# Editing a minibinder against a Xanthomonas PPC domain

The target is a PPC domain-containing protein from Xanthomonas, and the sequence used here may be just one domain of it.

Target: TDAKAALEAVLVEPCDPATESCAPTAIALTNKAPLAGLSGTYGSSTLYSFEAKAGAVLSFMTYGGTGDVSVYVSYEAEPSATSFDAKSTRPGNSETVRFTAPKAGTYYIKLVGASDYAKLTLVARQ

Starting 63-residue minibinder: MSEKEKLEALKEKLKKAKSIFEFYEIVLDFKIENGLDYEADDYLRELKRNGEINPDDYSENLQ

Folding the sequences together gives this model.
């Protein structure tokens, strides 16, 4: 229990939203590896990340399924509907965000339900 | 080539796709190469409506 208690103390200490900013939990995307079967409710959000290289065109695309999803993307920061580097908020689930000259580092991608959505695929490609 | 000719060529490539993932790789390649993101999406919606493509019918989507 000593090792478990120490591990739990570390986990609690870095992420206490009542008193501190918590680093967001993000699901890592892999280049050219679609992540299928995604769902969410109206107004919900889910955060993804992608480790980009500089210079090669970087694209994020959603497609398929049902409903209406919106996509927000930021470099090295969690995006939101009011704070983003790029977005795609078209009706339906066909969304594309592209960076023609990306920086090396972590891109964060937030999917927000503009309605309930289901069976959505998200892919990052560079 | 004209936008119409590019879109017709896209349609012919999409008819050869063997999976939903290949289908949308072709779409993404087209968007990156031509910068016709909205135009491609609108065209695909029309093709789906008139039955010329059936992306929802790939086995990966019939879960």
């Amino acid at each position: 229990t000593d090792a478990k208690a120490a591990l739990e103390a570390v986990l609690v200490e870095p992420c206490d939203p009542a008193t501190e900013s918590c680093a967001p939990t993000a699901i890592a995307l892999t280049n050219k590896a679609p992540l299928a079967g995604l769902s969410g409710t109206y107004g919900s959000s889910t955060l993804y990340s992608f480790e980009a290289k500089a210079g090669a065109v970087l694209s994020f695309m959603t497609y398929g399924g049902t409903g209406d999803v919106s996509v927000y993307v930021s470099y090295e920061a969690e995006p939101s509907a009011t704070s983003f580097d790029a977005k795609s908020t078209r009706p339906g689930n066909s969304e594309t965000v592209r960076f023609t000259a990306p920086k090396a580092g972590t891109y964060y991608i937030k999917l927000v339900g503009a309605s309930d959505y289901a069976k959505l695929t998200l892919v990052a490609r560079q | 080539m004209s936008e119409k000719e590019k879109l017709e060529a896209l349609k012919e490539k999409l008819k050869k796709a063997k999976s939903i993932f290949e289908f949308y790789e072709i779409v993404l390649d087209f968007k990156i190469e031509n910068g016709l993101d909205y135009e491609a999406d609108d065209y695909l919606r029309e093709l789906k409506r008139n039955g010329e493509i059936n992306p929802d019918d790939y086995s990966e989507n019939l879960q």

The site lies mostly on the target's strands, where M61, Y63 and V123 offer greasy surface alongside polar S59, S88 and T96. The target's R98 and R125 add positive charge, as does R90 in a loop. The binder approached with its second and third helices.

Every structure and outcome here was computed by a prediction model, and none was measured. Each round edited the reference, the best design up to that point.

## Round 1: D37E + D41H

D37E + D41H was predicted to bind far worse. In the binder's third helix, D37 had formed a salt bridge with the target's R98, and D41 another with its R90. The edits lengthened one acid and removed the other, plausibly disturbing both pairings, but the variant had no reliable pose to inspect.

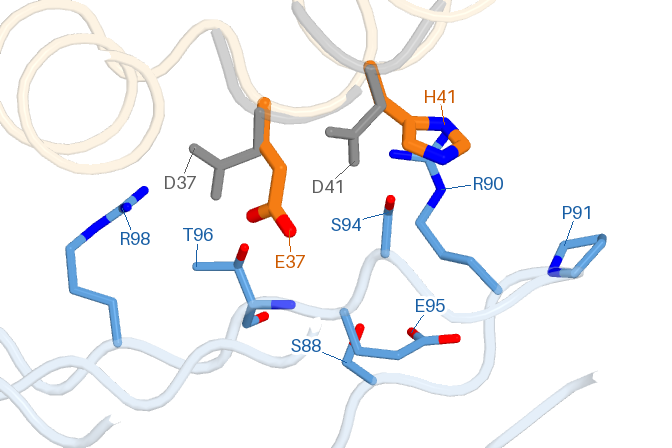
D37E + D41H laid onto the earlier pose near the target's R90 and R98, with old side chains gray, new ones orange and target residues blue. Dashes in these pictures mark polar contacts in a single prediction; the text counts only contacts that most of the models share.

## Round 2: F21H + E25D

F21H + E25D gave a far better predicted binder and became the reference. In the second helix, F21 had rested on the target's P34, whereas histidine lay against the target's Y63 and T121 and hydrogen-bonded to Y63. E25 had only grazed the target's R125, while the shorter aspartate formed a salt bridge with it. The binder's G35 and N61 also gained hydrogen bonds. Either edit could have driven the improvement.

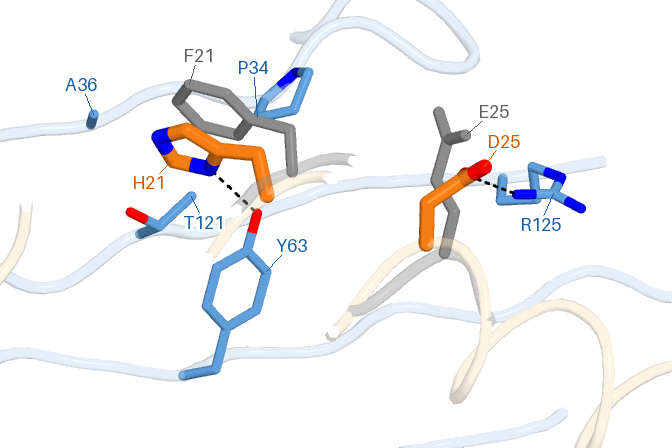
F21H + E25D with the target's P34, Y63, T121 and R125.

## Round 3: K31L + I32K + R45I

K31L + I32K + R45I was predicted to be severely damaging, and no dependable pose emerged. The binder's K31 had touched the target's M61 and hydrogen-bonded to its T96, a bond leucine's side chain cannot make. I32 had nestled against the target's V57, S59 and R125, where lysine might be repelled. Removing R45's charge from beside the target's R90 evidently could not compensate.

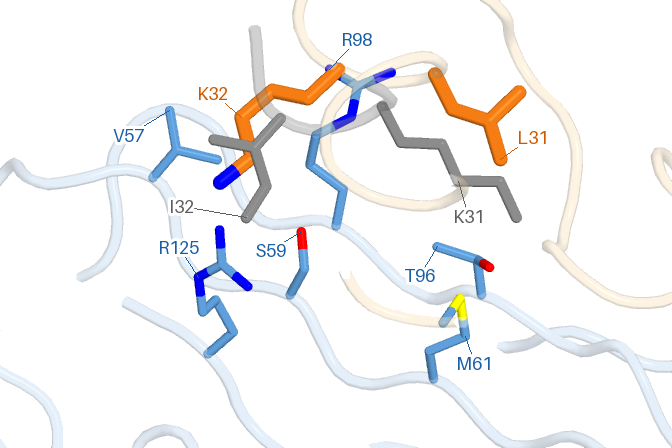
K31L and I32K laid onto the earlier pose, near the target's M61, T96 and R125.

## Round 4: L28I + D42P

With L28I + D42P, predicted binding was far worse and the placement uncertain. The binder's L28 had lain against the target's M61 and R125, and isoleucine branches closer to the backbone, which may alter that fit. Proline removed the acid that paired with the target's R90 and probably strained the third helix too.

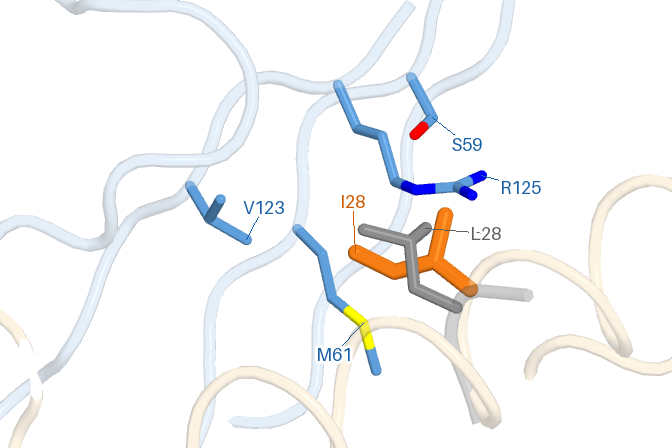
L28I beside the target's S59, M61, V123 and R125.

## Round 5: R45K

R45K on its own was predicted to be advantageous and was carried forward. The binder's R45 had sat close to the target's R90, positive beside positive. Lysine kept the charge but made no lasting target contact, which probably eased the repulsion. Meanwhile the binder's Y38 gained a hydrogen bond to the target's S88, and its N61 lost one to the backbone of the target's G65.

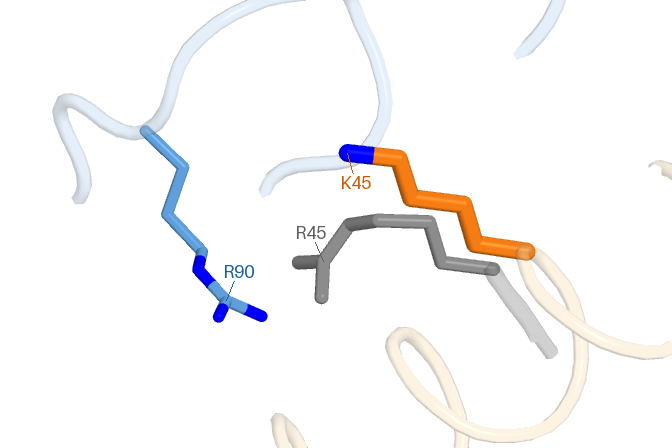
R45K and the target's R90.

## Round 6: D29N + D41H

D29N + D41H made a much poorer predicted binder, without a convincing pose. Asparagine resembles the binder's D29 in shape but lacks the charge behind its salt bridge to the target's R125. D41 now only brushed the target's R90, S94 and T96, though histidine might still crowd that spot.

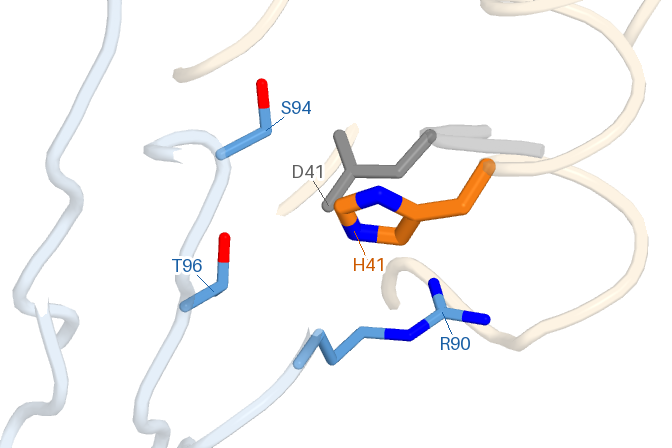
D41H laid onto the earlier pose, near the target's R90, S94 and T96.

## Round 7: L28K + K31N

L28K + K31N was predicted to bind much worse, and could not be placed reliably. Lysine put a positive charge where the binder's leucine had met the target's M61 and R125, a likely mismatch with both. Asparagine may have been too short to reproduce K31's hydrogen bond to the target's T96.

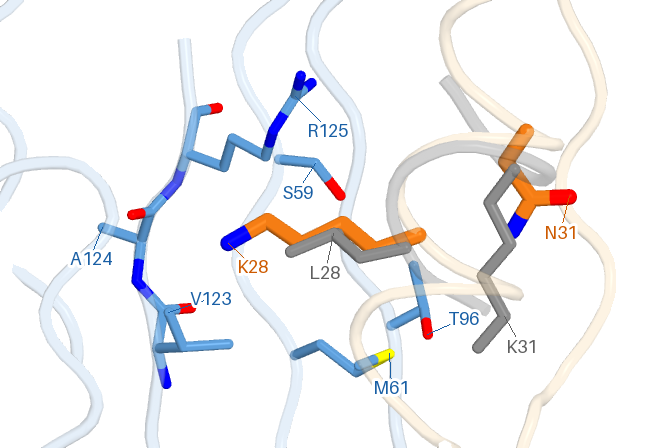
L28K + K31N laid onto the earlier pose, near the target's M61, T96 and R125.

## Round 8: Y38M + D42G

Y38M + D42G was predicted to be highly damaging, leaving the pose unresolved. The binder's Y38 had leaned on the target's R90 and hydrogen-bonded to its S88, and methionine has neither ring nor hydroxyl. Glycine erased D42's salt bridge and may have loosened the helix. Both edits thus removed partners of the same target arginine.

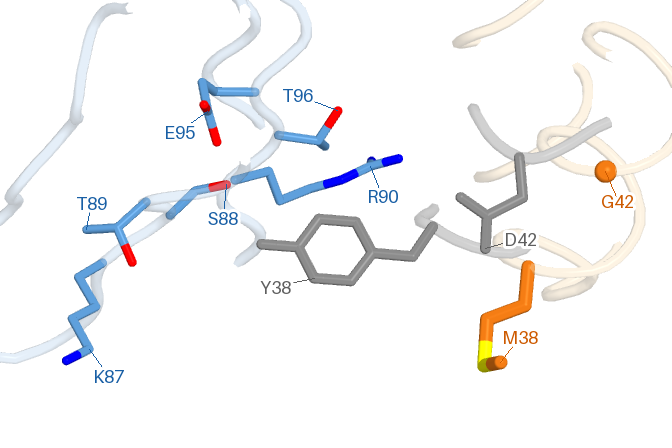
Y38M + D42G near the target's S88, T89 and R90.

## Round 9: I20K + I32D

I20K + I32D was predicted to be tolerated, binding about as well as the reference, which stayed in place. Aspartate traded I32's greasy contacts for a hydrogen bond to the target's S59 and salt bridges to its R98 and R125. However, lysine lost I20's contact with the target's Y63, and the binder's H21 let go of the target's Y63 and T121. Gains at one end of the helix may have offset losses at the other.

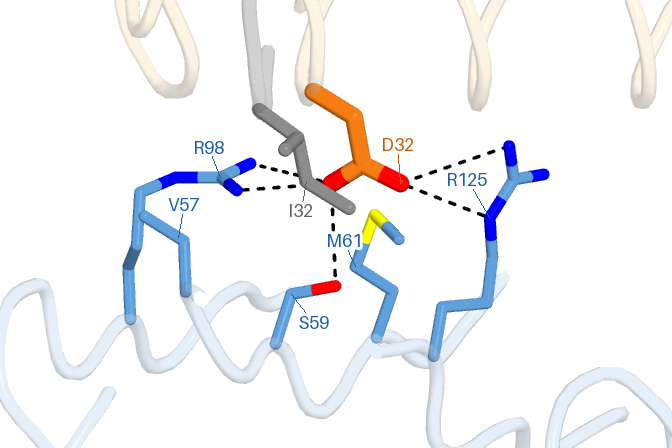
I32D among the target's S59, R98 and R125.

## Round 10: Y24W + D42E

Predicted binding was far worse for Y24W + D42E, which had no trustworthy pose. The binder's Y24 had lain across the target's M61 and Y63, where tryptophan may be too bulky. Glutamate kept D42's charge but extended its reach, possibly spoiling the pairing with the target's R90. Even chemically conservative edits can be costly together.

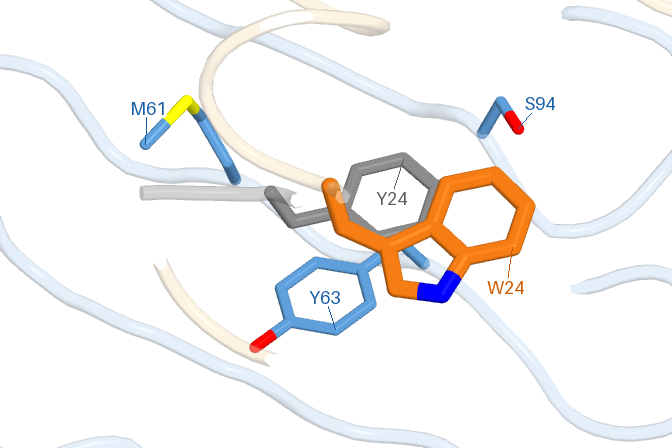
Y24W near the target's M61, Y63 and S94.

## Round 11: L28M + K31R

L28M + K31R was also a far poorer predicted binder, with no clear placement. The binder's L28 and K31 had both touched the target's M61. Methionine stays greasy and arginine stays positive, so shape may have mattered here, including how position 31 meets the target's T96.

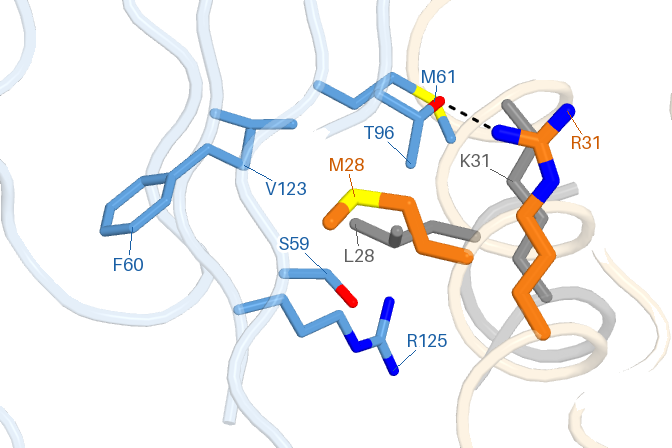
L28M + K31R around the target's M61, T96 and R125.

## Round 12: L7F + H21F + L62P

L7F + H21F + L62P was predicted to bind better and became the reference. The restored phenylalanine at 21 gave up histidine's contacts with the target's Y63 and T121 to settle on its P34 and A36, a nonpolar patch suited to a ring. The binder's D25 and Y38 gained backbone hydrogen bonds with the target's R125 and R90, respectively, and its D41 came to rest on the target's S94.

Binder positions 7 and 62, in the first helix and the tail, had no persistent target contact before or after. They could have acted indirectly, so no single edit gets the credit.

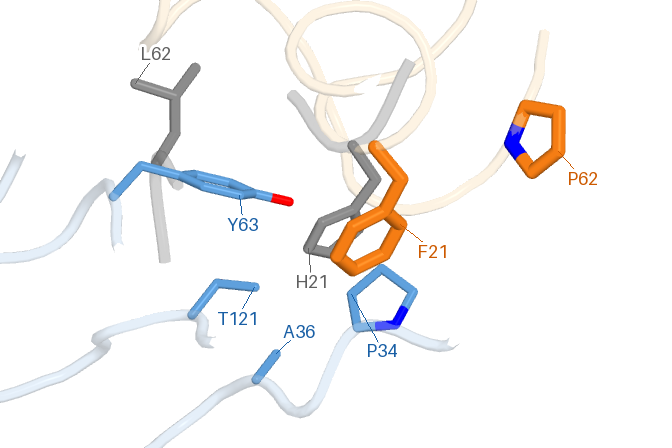
H21F and L62P, with the target's P34, A36, Y63 and T121.

## Round 13: K6L + D25E + N61D

K6L + D25E + N61D was predicted to bind far worse. Glutamate lost D25's backbone hydrogen bond with the target's R125 and scarcely reached that residue, as in the starting design. The binder's Y38 also lost its bond to the target's S88. Binder positions 6 and 61 stayed off the interface, so together with round 2 this suggests, without isolating it, a preference for aspartate at 25.

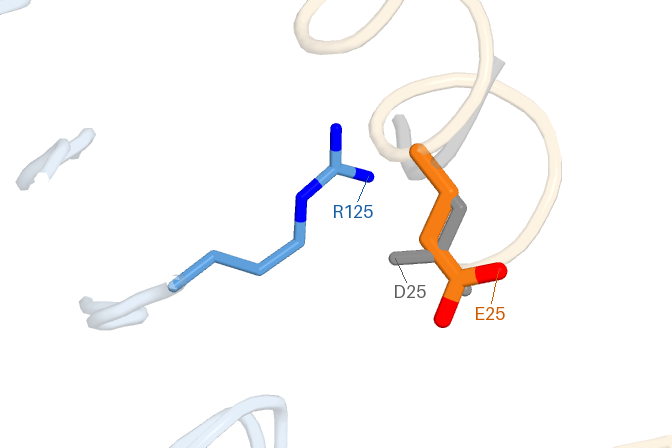
D25E beside the target's R125.

## Round 14: Y24N + D29N + Y38L

Y24N + D29N + Y38L was predicted to be very damaging and yielded no credible pose. It removed the binder's ring on the target's M61 and Y63, an acid paired with the target's R125, and the tyrosine spanning the target's S88 and R90. Any of these losses might have been enough.

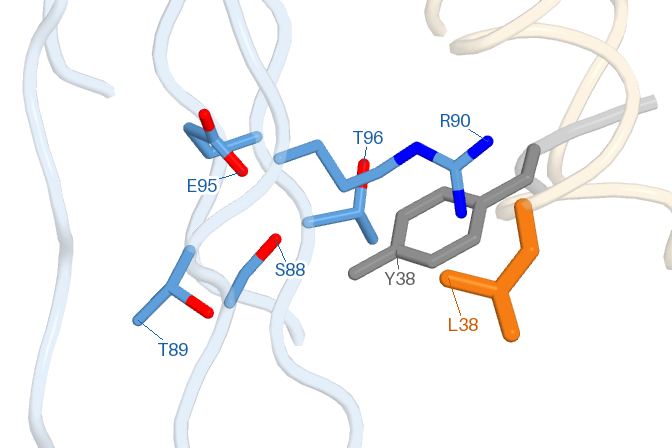
Y38L near the target's S88, T89 and R90.

## Round 15: L28F

L28F alone was a poorer predicted binder. Phenylalanine kept leucine's contacts with the target's M61 and R125 and also reached its S59, F60 and V123. The binder's K31 gained a backbone hydrogen bond with the target's R98, but Y38 lost its own with the target's R90. The larger ring may have nudged the binder out of its best seating, despite touching more surface.

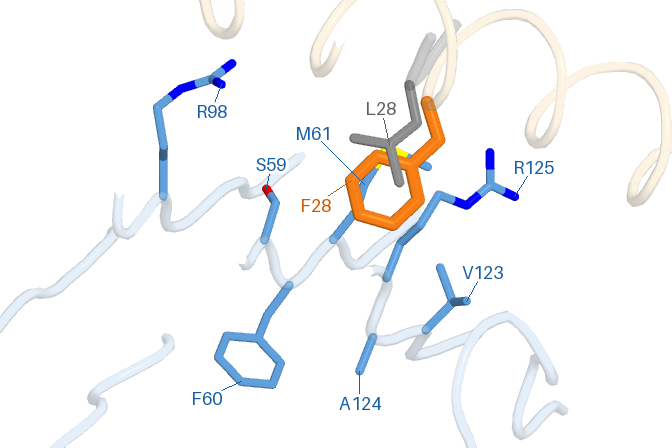
L28F among the target's S59, F60, M61, V123 and R125.

## Round 16: D41Q

The single edit D41Q was predicted to bind far worse, with no reliable pose. The binder's D41 had merely rested on the target's S94, which hardly explains so large an effect. Its small size or its negative charge near the target's R90 may matter, and either would fit both rounds involving D41H.

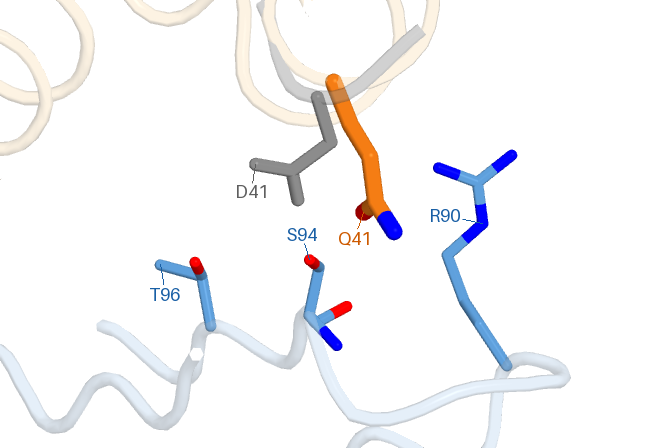
D41Q laid onto the earlier pose, near the target's R90, S94 and T96.

## Round 17: I20K + Y38E + R49K

I20K + Y38E + R49K was predicted to bind worse. Glutamate formed a salt bridge with the target's R90 but lacked Y38's hydrogen bonds to that residue and the target's S88, perhaps a poor exchange. Lysine at 20 lay against the target's Y63, which isoleucine had only skimmed, while the binder's F21 slipped off the target's A36. Binder position 49 remained uninvolved at the interface.

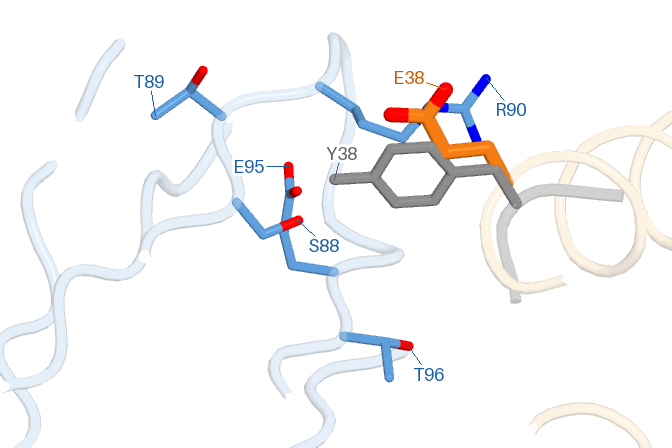
Y38E near the target's S88 and R90.

## Round 18: Y24D + K31R

Y24D + K31R gave a much poorer predicted binder whose pose was uncertain. Aspartate put a small charged group where the binder's tyrosine had covered the target's M61 and Y63, probably an unfavorable setting. Arginine again replaced the lysine bonded to the target's T96, so the two effects cannot be separated.

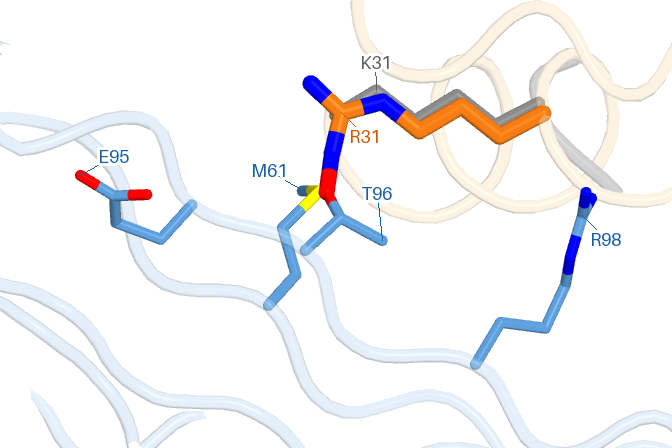
K31R near the target's M61, T96 and R98.

## Round 19: L28Y + Y38W + D42S

L28Y + Y38W + D42S was predicted to bind far worse, and the binder shifted. Tyrosine at 28 met the target's T96 instead of its M61 and R125, while tryptophan at 38 left the target's S88 and R90 for its P91. Serine lost D42's salt bridge to the target's R90, which paired with the binder's D37 instead. The larger rings may not have fitted the original arrangement.

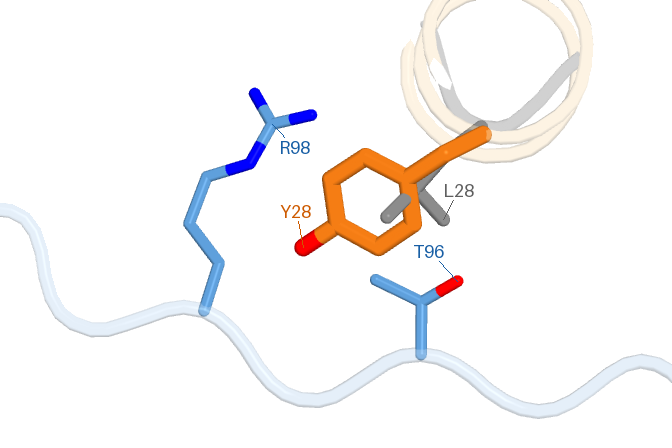
L28Y with the old binder laid onto the new pose, near the target's T96 and R98.

## The final design

The best design came from round 12 and differed from the start by L7F + E25D + R45K + L62P. It was predicted to bind far better than the start, with a confidently modelled interface.

Final sequence: MSEKEKFEALKEKLKKAKSIFEFYDIVLDFKIENGLDYEADDYLKELKRNGEINPDDYSENPQ

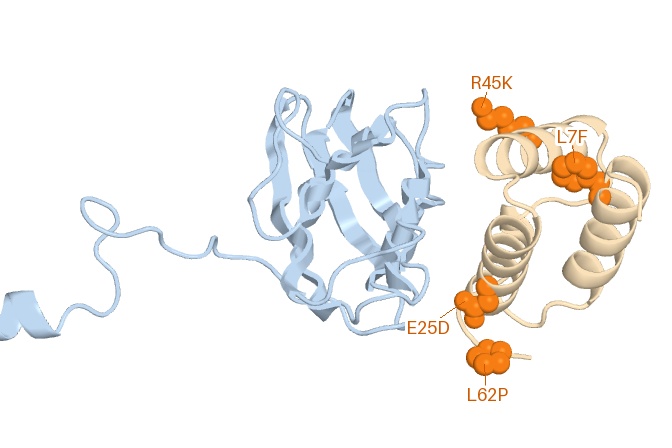
The final complex, with the target pale blue, the binder pale orange and side chains that differ from the start as orange spheres.

## What this target wants

The predictions favored a snug nonpolar center: the binder's Y24 and L28 over the target's M61, with K31 alongside bonding to the target's T96. Phenylalanine at binder position 21 suited the target's P34 and A36, though histidine also found contacts nearby.

Around that center, they favored short acids facing the target's arginines: the binder's D25 and D29 at R125, D37 at R98, and D41 and D42 near R90. Tyrosine at binder position 38 linked the target's S88 and R90, and lysine was preferred to arginine at 45.

The predictions argued against a ring at binder position 28, an arginine crowding the target's R90, and lengthening or neutralizing those acids. Only R45K, L28F and D41Q were tested alone, so the other preferences are inferred from combined edits and modelled contacts.